# Designing a nanobody against a Bacteroidota CoA-binding protein

The target is a CoA-binding protein from Bacteroidota: MRESKRTLVIGATPKPERYAYMATEMLHDFGHEVIPYGIKKGAIGEFTILNEWPTDDNFDTITLYINPNIQENFYDRILALKPNRIIFNPGTENLVLTKMAQSQNIVTLEACTLVLLRTNQY

The starting nanobody, numbered sequentially along its chain: EVQLLESGGGEVQPGGSLRLSCAASGFTLSEYFMHWYRQAPGKQREWVSTIMLRGGTEYAESVKGRFTISRDNAKNTLYLQMSSLRAEDTAVYYCARPDDREPDTNVWGQGTLVTVKP

Backbone model:
Amino acid sequence: MRESKRTLVIGATPKPERYAYMATEMLHDFGHEVIPYGIKKGAIGEFTILNEWPTDDNFDTITLYINPNIQENFYDRILALKPNRIIFNPGTENLVLTKMAQSQNIVTLEACTLVLLRTNQY
Amino acid sequence: EVQLLESGGGEVQPGGSLRLSCAASGFTLSEYFMHWYRQAPGKQREWVSTIMLRGGTEYAESVKGRFTISRDNAKNTLYLQMSSLRAEDTAVYYCARPDDREPDTNVWGQGTLVTVKP
């Protein structure tokens, strides 16, 4: 059994064909507590998409499904959550945020969350 | 090599039924979210249905209640049972698997044509 890694999914959508949707379901299926966050209203299975920024700081991992331009609006808020890890899914890679996170001893990883889960590397 | 091969398309009258199949090779179908899409002439390809890892299903509103996605893991095959077909269901139907290398992209089959006569 793997320890649950409480995960914030940024860029959540109620569209089942999108990776952020699939990641939310798969994180839950693999035993991780998951909070989907985004601007879109709706649900992902049993999870209601959070539309207000979370205020607690007990996330292990933040996984990004928003492009670098959108990420600029979130730098301070992401870092204030003090996660252990930030995952940059393909197409979301951002050197600015990576350097900011690393300066605060946050682990950064460029990887597909679905692949990490399927291969037991999460 | 990952391959998806659709079959079962054809010509049908309004109100009729068809069952589409998608034979998968090069991967284990039950380890992936699997999708059906369709593309009508002159239109963008649109999502139709998804089956999830644990068997949950979702449908586009336009097909909900008329189409059923399913799979047979022993045969590594995905299905779309279509009933109460309408003229607007005329399209090339594609099965799709998420591409591990690029988010929000798919590995596609070549498609199977469904024609619902007016």
């Amino acid at each position: 059994m793997r320890e649950s890694k409480r995960t914030l999914v940024i860029g959540a959508t109620p569209k089942p064909e999108r990776y952020a949707y699939m990641a939310t379901e798969m994180l839950h299926d693999f035993g991780h507590e998951v909070i989907p966050y985004g601007i879109k209203k709706g649900a992902i299975g049993e999870f209601t998409i959070l539309n207000e920024w979370p205020t607690d700081d007990n996330f292990d991992t933040i996984t990004l499904y928003i492009n670098p331009n959108i990420q600029e609006n979130f730098y301070d808020r992401i870092l204030a959550l003090k996660p252990n890890r930030i995952i940059f899914n393909p197409g979301t890679e951002n050197l600015v945020l990576t350097k900011m996170a690393q300066s605060q001893n946050i682990v950064t990883l460029e990887a597909c969350t679905l692949v990490l889960l399927r291969t037991n590397q999460y | 090599e990952v391959q998806l091969l659709e079959s079962g398309g054809g010509e049908v009258q309004p109100g009729g039924s068809l069952r589409l199949s998608c034979a998968a090779s090069g991967f284990t179908l039950s380890e992936y979210f699997m999708h059906w899409y369709r593309q009508a002439p002159g239109k963008q390809r649109e999502w139709v249905s998804t089956i999830m890892l644990r068997g949950g299903t979702e449908y586009a509103e336009s097909v909900k209640g008329r189409f059923t996605i399913s799979r047979d893991n022993a045969k590594n095959t995905l299905y779309l049972q279509m009933s109460s077909l309408r003229a607007e269901d005329t399209a090339v139907y594609y099965c799709a698997r998420p591409d591990d290398r690029e988010p929000d992209t798919n590995v596609w089959g070549q498609g199977t044509l469904v024609t619902v006569k007016p």

Every structure and every change in binding described here comes from computation, not from measurement.

## Round 1

Q: The model cannot place the starting nanobody reliably, so it has no contacts to guide us. What happens with two CDR1 substitutions, Tyr32 to Ile and Phe33 to Trp?

A: The predicted effect is negative. The variant has no dependable placement either, so contacts cannot explain the result. The starting design remains the baseline.

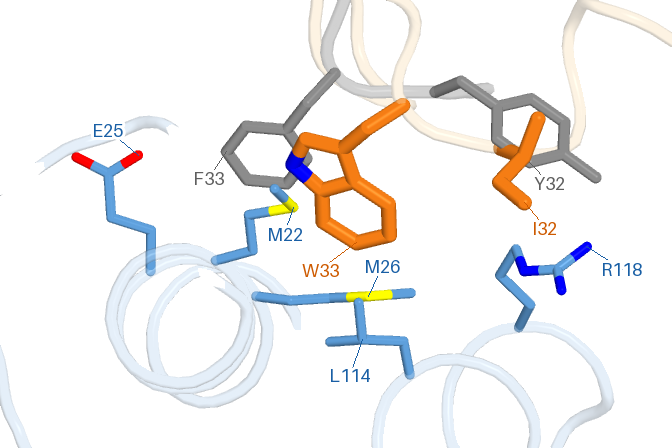
Tyr32 to Ile and Phe33 to Trp near target Met22, Met26 and Arg118, with old side chains gray, new ones orange and target residues blue. The close-ups each come from a single predicted structure, whose polar contacts are dashed; the description keeps to bonds found in a majority of the models.

## Round 2

Q: Still without contacts to go on, what do you expect from Arg54 to Lys in CDR2 together with Pro103 to Ile in CDR3?

A: The pair scores far above the baseline, and both substitutions are carried forward. Lys54 rests against target Asp29. Ile103 nestles among target Tyr19, Tyr65, Asn89 and Pro90, and its backbone hydrogen bonds to that of Pro90. Isoleucine offers a branched hydrophobic side chain and the backbone NH that proline lacks. Either could help, though this round cannot divide the credit between the substitutions.

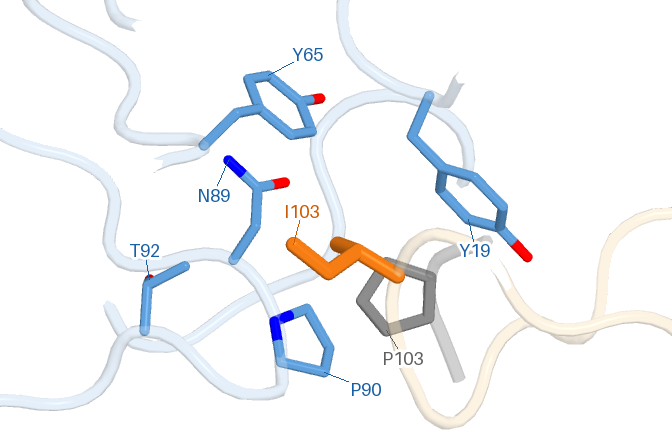
Pro103 to Ile among target Tyr19, Tyr65, Asn89 and Pro90.

## Round 3

Q: Glu58 in CDR2 touches target Pro16 and hydrogen bonds to target Tyr21. How does Glu58 to Tyr fare?

A: By the model, it is far less likely to bind. The tyrosine lies against Pro16 and Tyr21, but its hydrogen bond goes to target Glu25. The original bond to Tyr21 may be worth more, or the ring may be too bulky here.

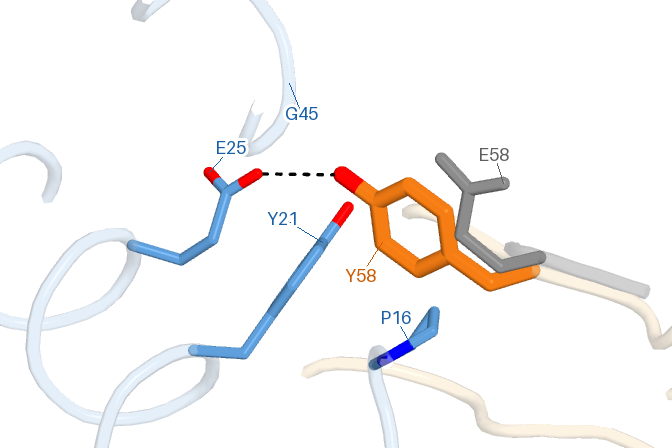
Glu58 to Tyr beside target Pro16, Tyr21 and Glu25.

## Round 4

Q: Glu31 in CDR1 grazes target Arg118. Asp104 in CDR3 sits against target Arg18 and Tyr19, with a salt bridge to the arginine and a hydrogen bond to the tyrosine's backbone. What follows from Glu31 to Arg plus Asp104 to Tyr?

A: The predicted effect is strongly negative, and no reliable complex emerges. Tyrosine cannot keep the salt bridge, and Arg31 would bring positive charge near Arg118. Either could be responsible.

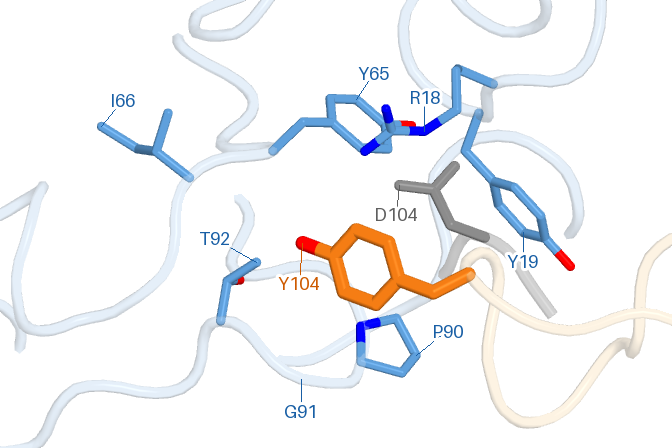
Asp104 to Tyr, overlaid on the earlier design's pose, near target Arg18, Tyr19 and Tyr65.

## Round 5

Q: Tyr32 in CDR1 leans on target Arg118 and hydrogen bonds to it, while Arg101 in CDR3 only brushes target Pro90. What about Tyr32 to Trp with Arg101 to Glu?

A: This variant scores far below the baseline, and its position on the target becomes uncertain. The larger ring may disturb the Arg118 contact, or the charge reversal may unsettle an already acidic CDR3.

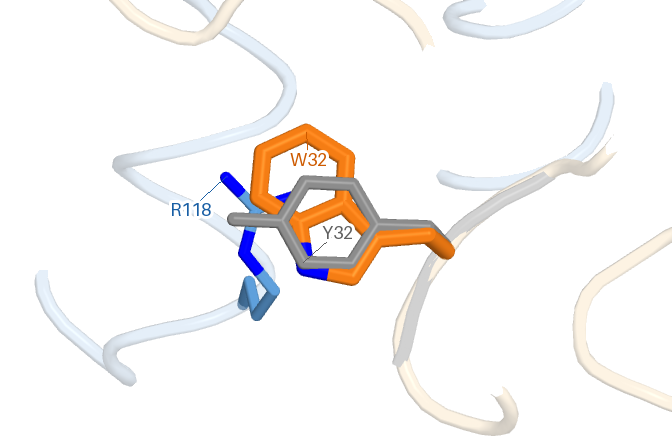
Tyr32 to Trp, overlaid on the earlier design's pose, beside target Arg118.

## Round 6

Q: Binder Asp104 pairs with target Arg18 and bonds to the backbone of target Tyr19. What does Asp104 to Gly do on its own?

A: Binding becomes far less likely, by the model, which no longer settles on a placement. This time the loss belongs to position 104 alone. The carboxylate probably anchors CDR3 to this target loop, and glycine may also add unwanted flexibility.

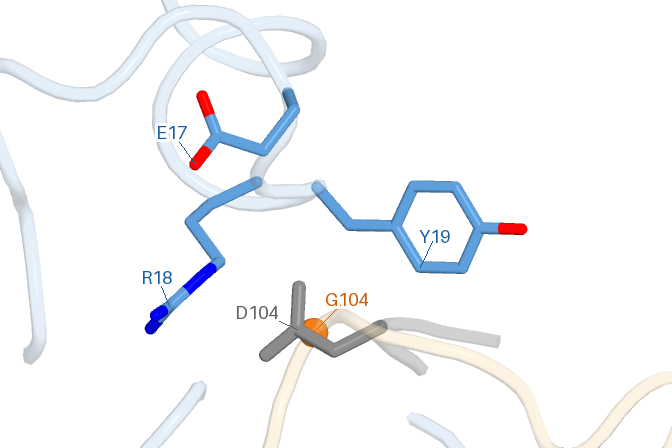
Asp104 to Gly near target Glu17, Arg18 and Tyr19.

## Round 7

Q: Asp99 in CDR3 hydrogen bonds through its backbone to target Tyr19, which binder Asp104 also contacts along with Arg18. How does Asp99 to Leu combine with Asp104 to Gly?

A: The combination scores far below the baseline and cannot be placed with confidence. Asp104 to Gly does that much by itself, so we learn little about Leu99.

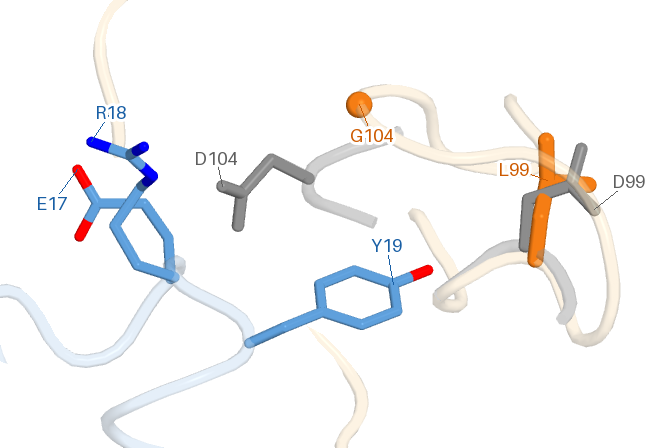
Asp99 to Leu and Asp104 to Gly, overlaid on the earlier design's pose, near target Arg18 and Tyr19.

## Round 8

Q: Phe33 in CDR1 lies against Met22 and Met26 on a target helix. Phe33 to Tyr adds just a hydroxyl. Does it matter?

A: Yes, the predicted effect is negative. The ring still meets both methionines, so the contacts offer no clear explanation. One possibility is that a polar hydroxyl is costly to bury beside these hydrophobic side chains.

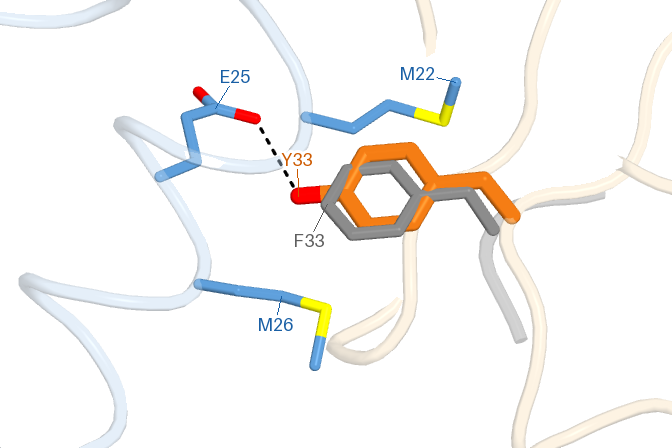
Phe33 to Tyr beside target Met22, Glu25 and Met26.

## Round 9

Q: Thr105 in CDR3 uses its backbone to hydrogen bond to target Tyr19. What would you expect from Thr105 to Gly?

A: It scores below the baseline. Gly105 keeps that bond, but the backbone bond between binder Ile103 and target Pro90 disappears. Threonine's branched side chain may restrain the loop and so help hold a neighbor in position.

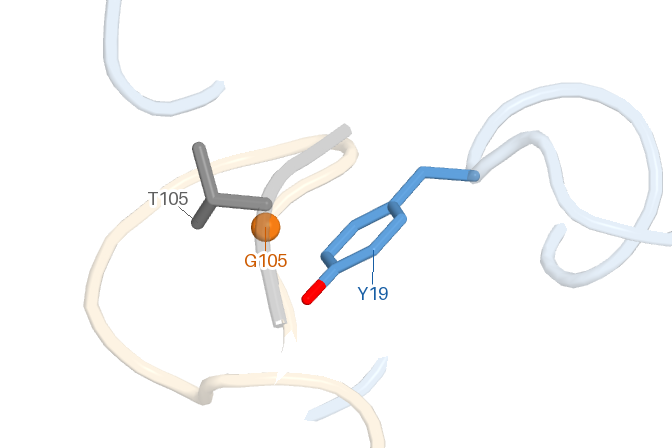
Thr105 to Gly next to target Tyr19.

## Round 10

Q: Leu53 in CDR2 contacts target Met26, and binder Thr105 has its backbone bond to target Tyr19. What comes of Leu53 to His with Thr105 to Leu?

A: The model finds this variant far less likely to bind and gives it no trustworthy pose. Histidine may be too polar for the methionine contact, or leucine may reshape CDR3; the two effects cannot be separated.

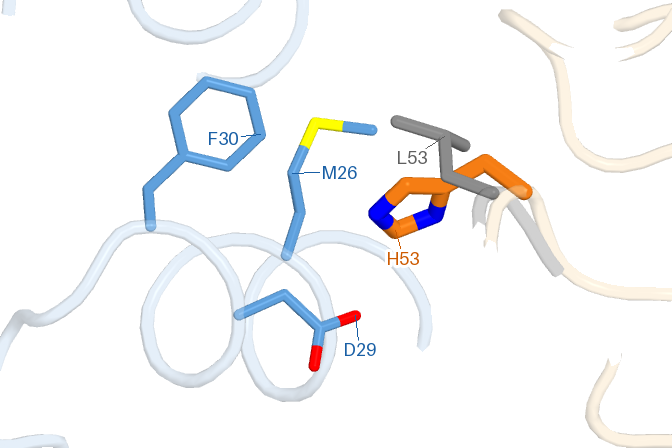
Leu53 to His near target Met26, Asp29 and Phe30.

## Round 11

Q: Binder Glu31 makes only glancing contact with the oppositely charged target Arg118. Which way does Glu31 to Leu go?

A: The predicted effect is positive, and Leu31 joins Lys54 and Ile103 in the baseline. Leucine makes fuller contact with Arg118. Arginine has a hydrocarbon stem as well as a charged tip, and covering it with a nonpolar side chain seems to offer more than an acid that forms no salt bridge.

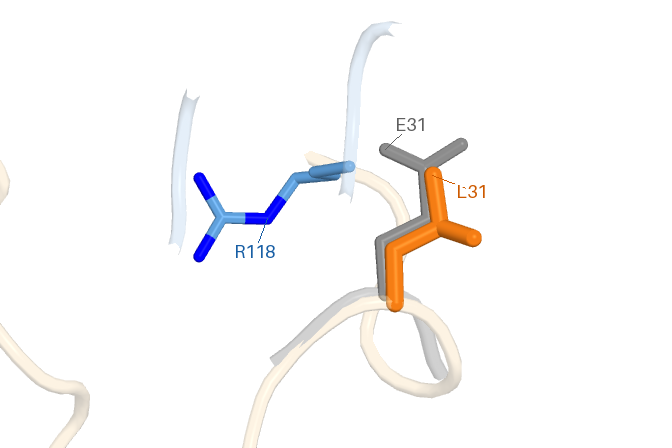
Glu31 to Leu beside target Arg118.

## Round 12

Q: In the new baseline, binder Asp104 still engages target Arg18 and Tyr19. What does Asp104 to Gly do with Leu31 present?

A: It scores far below the baseline, again without a reliable placement. The gain in CDR1 apparently cannot make up for removing the salt bridge and hydrogen bond in CDR3.

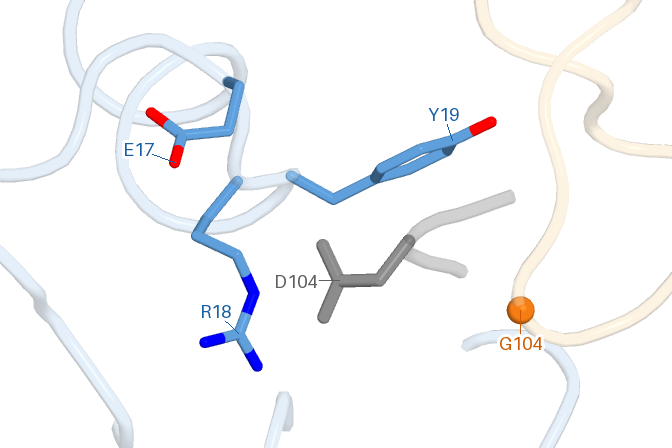
Asp104 to Gly, overlaid on the earlier design's pose, near target Glu17, Arg18 and Tyr19.

## Round 13

Q: Binder Phe33 now touches target Glu25 as well as Met22 and Met26, while binder Asp104 holds target Arg18 and Tyr19. How do Phe33 to Tyr and Asp104 to Gly behave together?

A: Their predicted effect is strongly negative, and the model cannot position the variant. Each substitution is unfavorable alone, and the loss of Asp104 is probably enough to explain a drop this large.

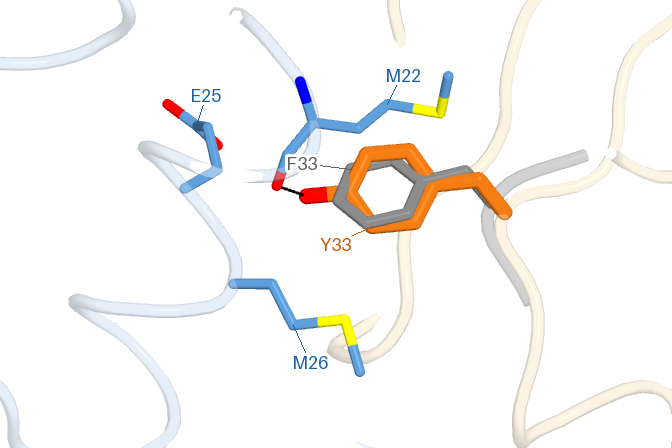
Phe33 to Tyr with target Met22, Glu25 and Met26.

## Round 14

Q: Binder Ile103 contacts target Tyr19, Tyr65, Asn89 and Pro90, with a backbone bond to Pro90. What happens when Ile103 to Pro restores the starting residue?

A: The variant is far less likely to bind, by the model. Proline keeps only the packing against Pro90, and its neighbors suffer too: binder Asp104 no longer rests on target Tyr19, and binder Thr105 loses its bond to that residue. This isolates position 103 and suggests that isoleucine supplies much of the gain in round 2, partly by organizing the loop around it.

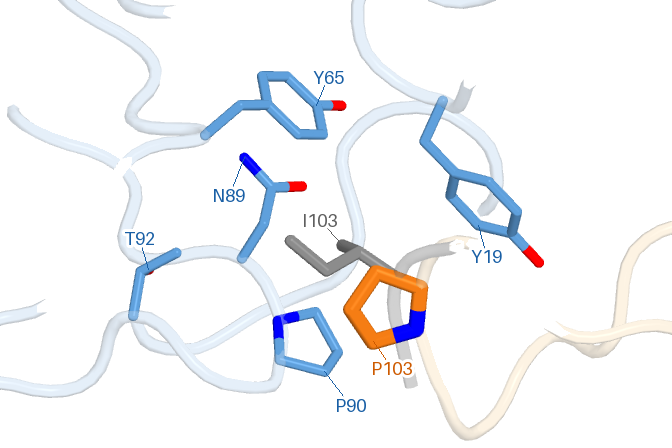
Ile103 to Pro among target Tyr19, Tyr65, Asn89 and Pro90.

## Round 15

Q: His35 in CDR1 rests against target Glu17. What is the effect of His35 to Val?

A: It scores far below the baseline, leaving no dependable complex. That modest contact hardly explains so large a fall. Histidine may also support the neighboring binder loops in a way that the smaller, nonpolar valine cannot.

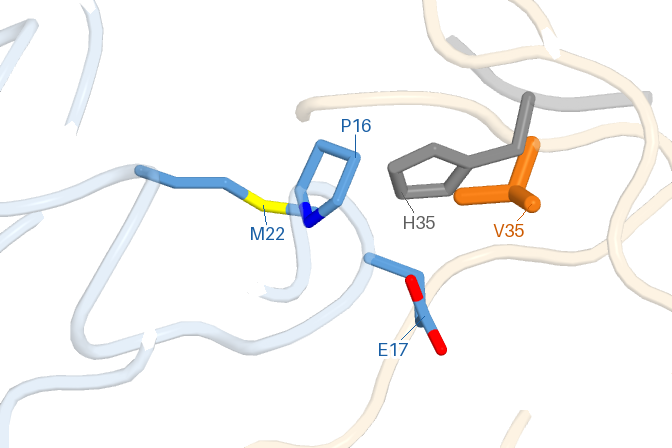
His35 to Val near target Pro16, Glu17 and Met22.

## Round 16

Q: Binder Ile103 sits by two target aromatics, Tyr19 and Tyr65, and by Asn89 and Pro90. How does Ile103 to Phe compare?

A: The predicted effect is negative. Phenylalanine keeps both tyrosine contacts and the backbone bond to Pro90, but its packing shifts from target Asn89 and Pro90 to Gly91 and Thr92. Elsewhere, binder Tyr37 comes into contact with target Glu17. The site seems to prefer isoleucine's shape to a larger, flat ring.

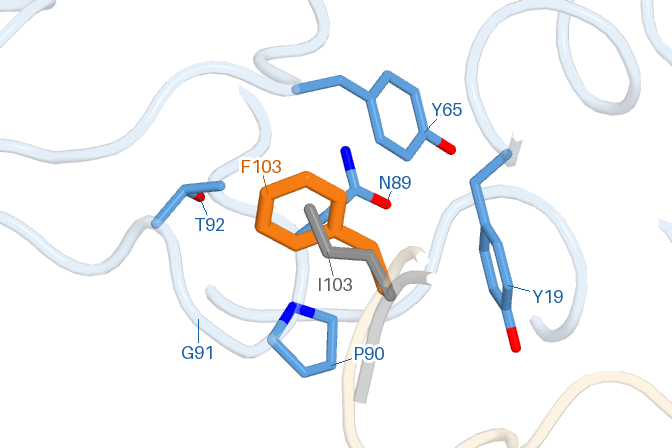
Ile103 to Phe among target Tyr19, Tyr65, Pro90, Gly91 and Thr92.

## Round 17

Q: Binder Leu53 lies against target Met26. What does shortening it with Leu53 to Val do?

A: The predicted effect is about neutral, and the baseline keeps leucine. Valine still reaches Met26, so either aliphatic side chain appears adequate. Binder Glu58 moves near the like-charged target Glu25, and binder His35 loses touch with target Glu17, at little net cost. That hints that the drop in round 15 involves more than the Glu17 contact.

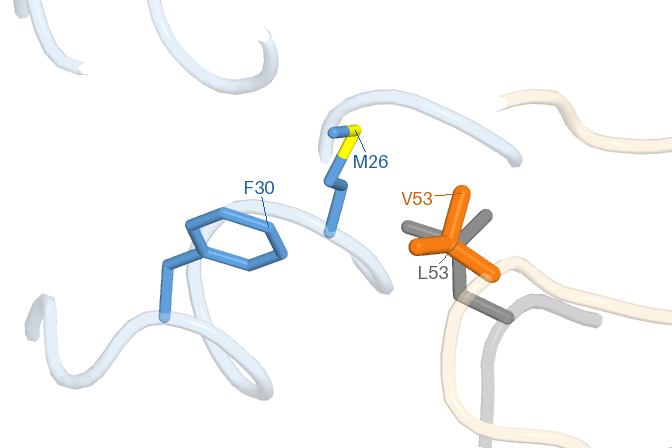
Leu53 to Val beside target Met26 and Phe30.

## Round 18

Q: Binder Tyr32 presses against target Arg118, while Glu102 in CDR3 just skims target Tyr19 and Pro90. What do you expect from Tyr32 to Trp with Glu102 to Val?

A: The pair scores below the baseline. Both new residues keep the old contacts, yet binder Leu31 comes away from Arg118 and binder Ile103 loses its backbone bond to Pro90. The cost probably lies in these displaced neighbors, though neither substitution can be singled out.

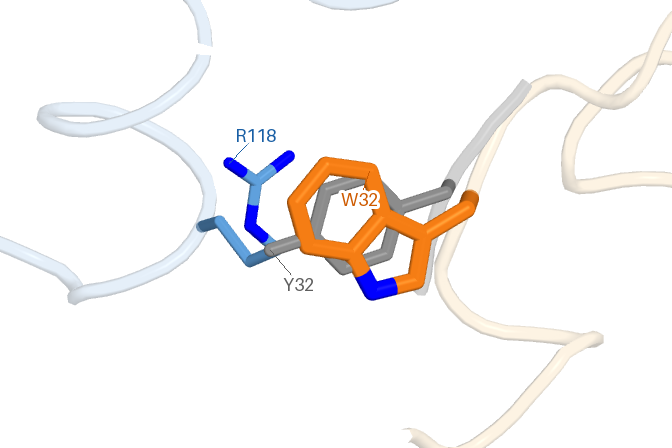
Tyr32 to Trp next to target Arg118.

## What this target wants from a binder

The best design is the one from round 11. It carries Glu31 to Leu, Arg54 to Lys and Pro103 to Ile, scores far above the start and has a confidently predicted interface.

Its sequence is: EVQLLESGGGEVQPGGSLRLSCAASGFTLSLYFMHWYRQAPGKQREWVSTIMLKGGTEYAESVKGRFTISRDNAKNTLYLQMSSLRAEDTAVYYCARPDDREIDTNVWGQGTLVTVKP

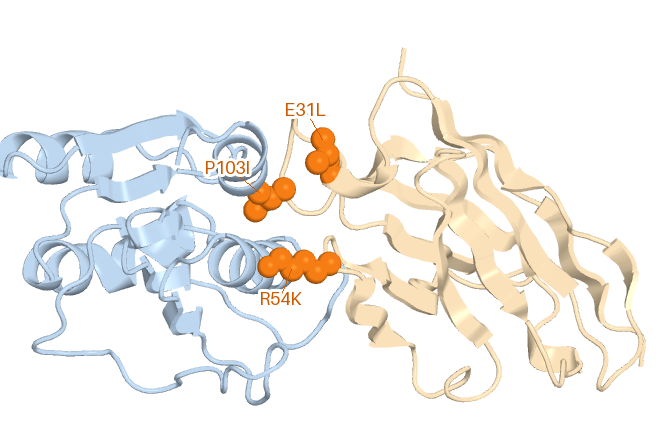
The whole final complex, with the target pale blue, the binder pale orange and the side chains that differ from the start as orange spheres.

The predictions favor a CDR3 fitted around target Tyr19. Binder position 103 does best with isoleucine, which packs by target Tyr19 and Tyr65 while bonding backbone to backbone with Pro90. Position 104 favors aspartate, paired with target Arg18. Binder Pro98, Asp99 and Thr105 also engage Tyr19, and binder Asp100 touches target Val115 and forms a salt bridge with Arg118.

Against the target's helices, the model prefers largely nonpolar binder side chains: phenylalanine at 33 over Met22 and Met26, leucine or valine at 53 against Met26, and leucine at 31 joining Tyr32 on Arg118. It also favors keeping binder His35, and Glu58 with its bond to target Tyr21. Binder Trp47, Met52 and Lys54 complete the interface, though none is tested alone.

The predictions argue against proline or phenylalanine at 103, glycine at 104 or 105, valine at 35, and tyrosine at 33 or 58. They also reward checking the neighbors, since a substitution can keep its own contacts while weakening those nearby.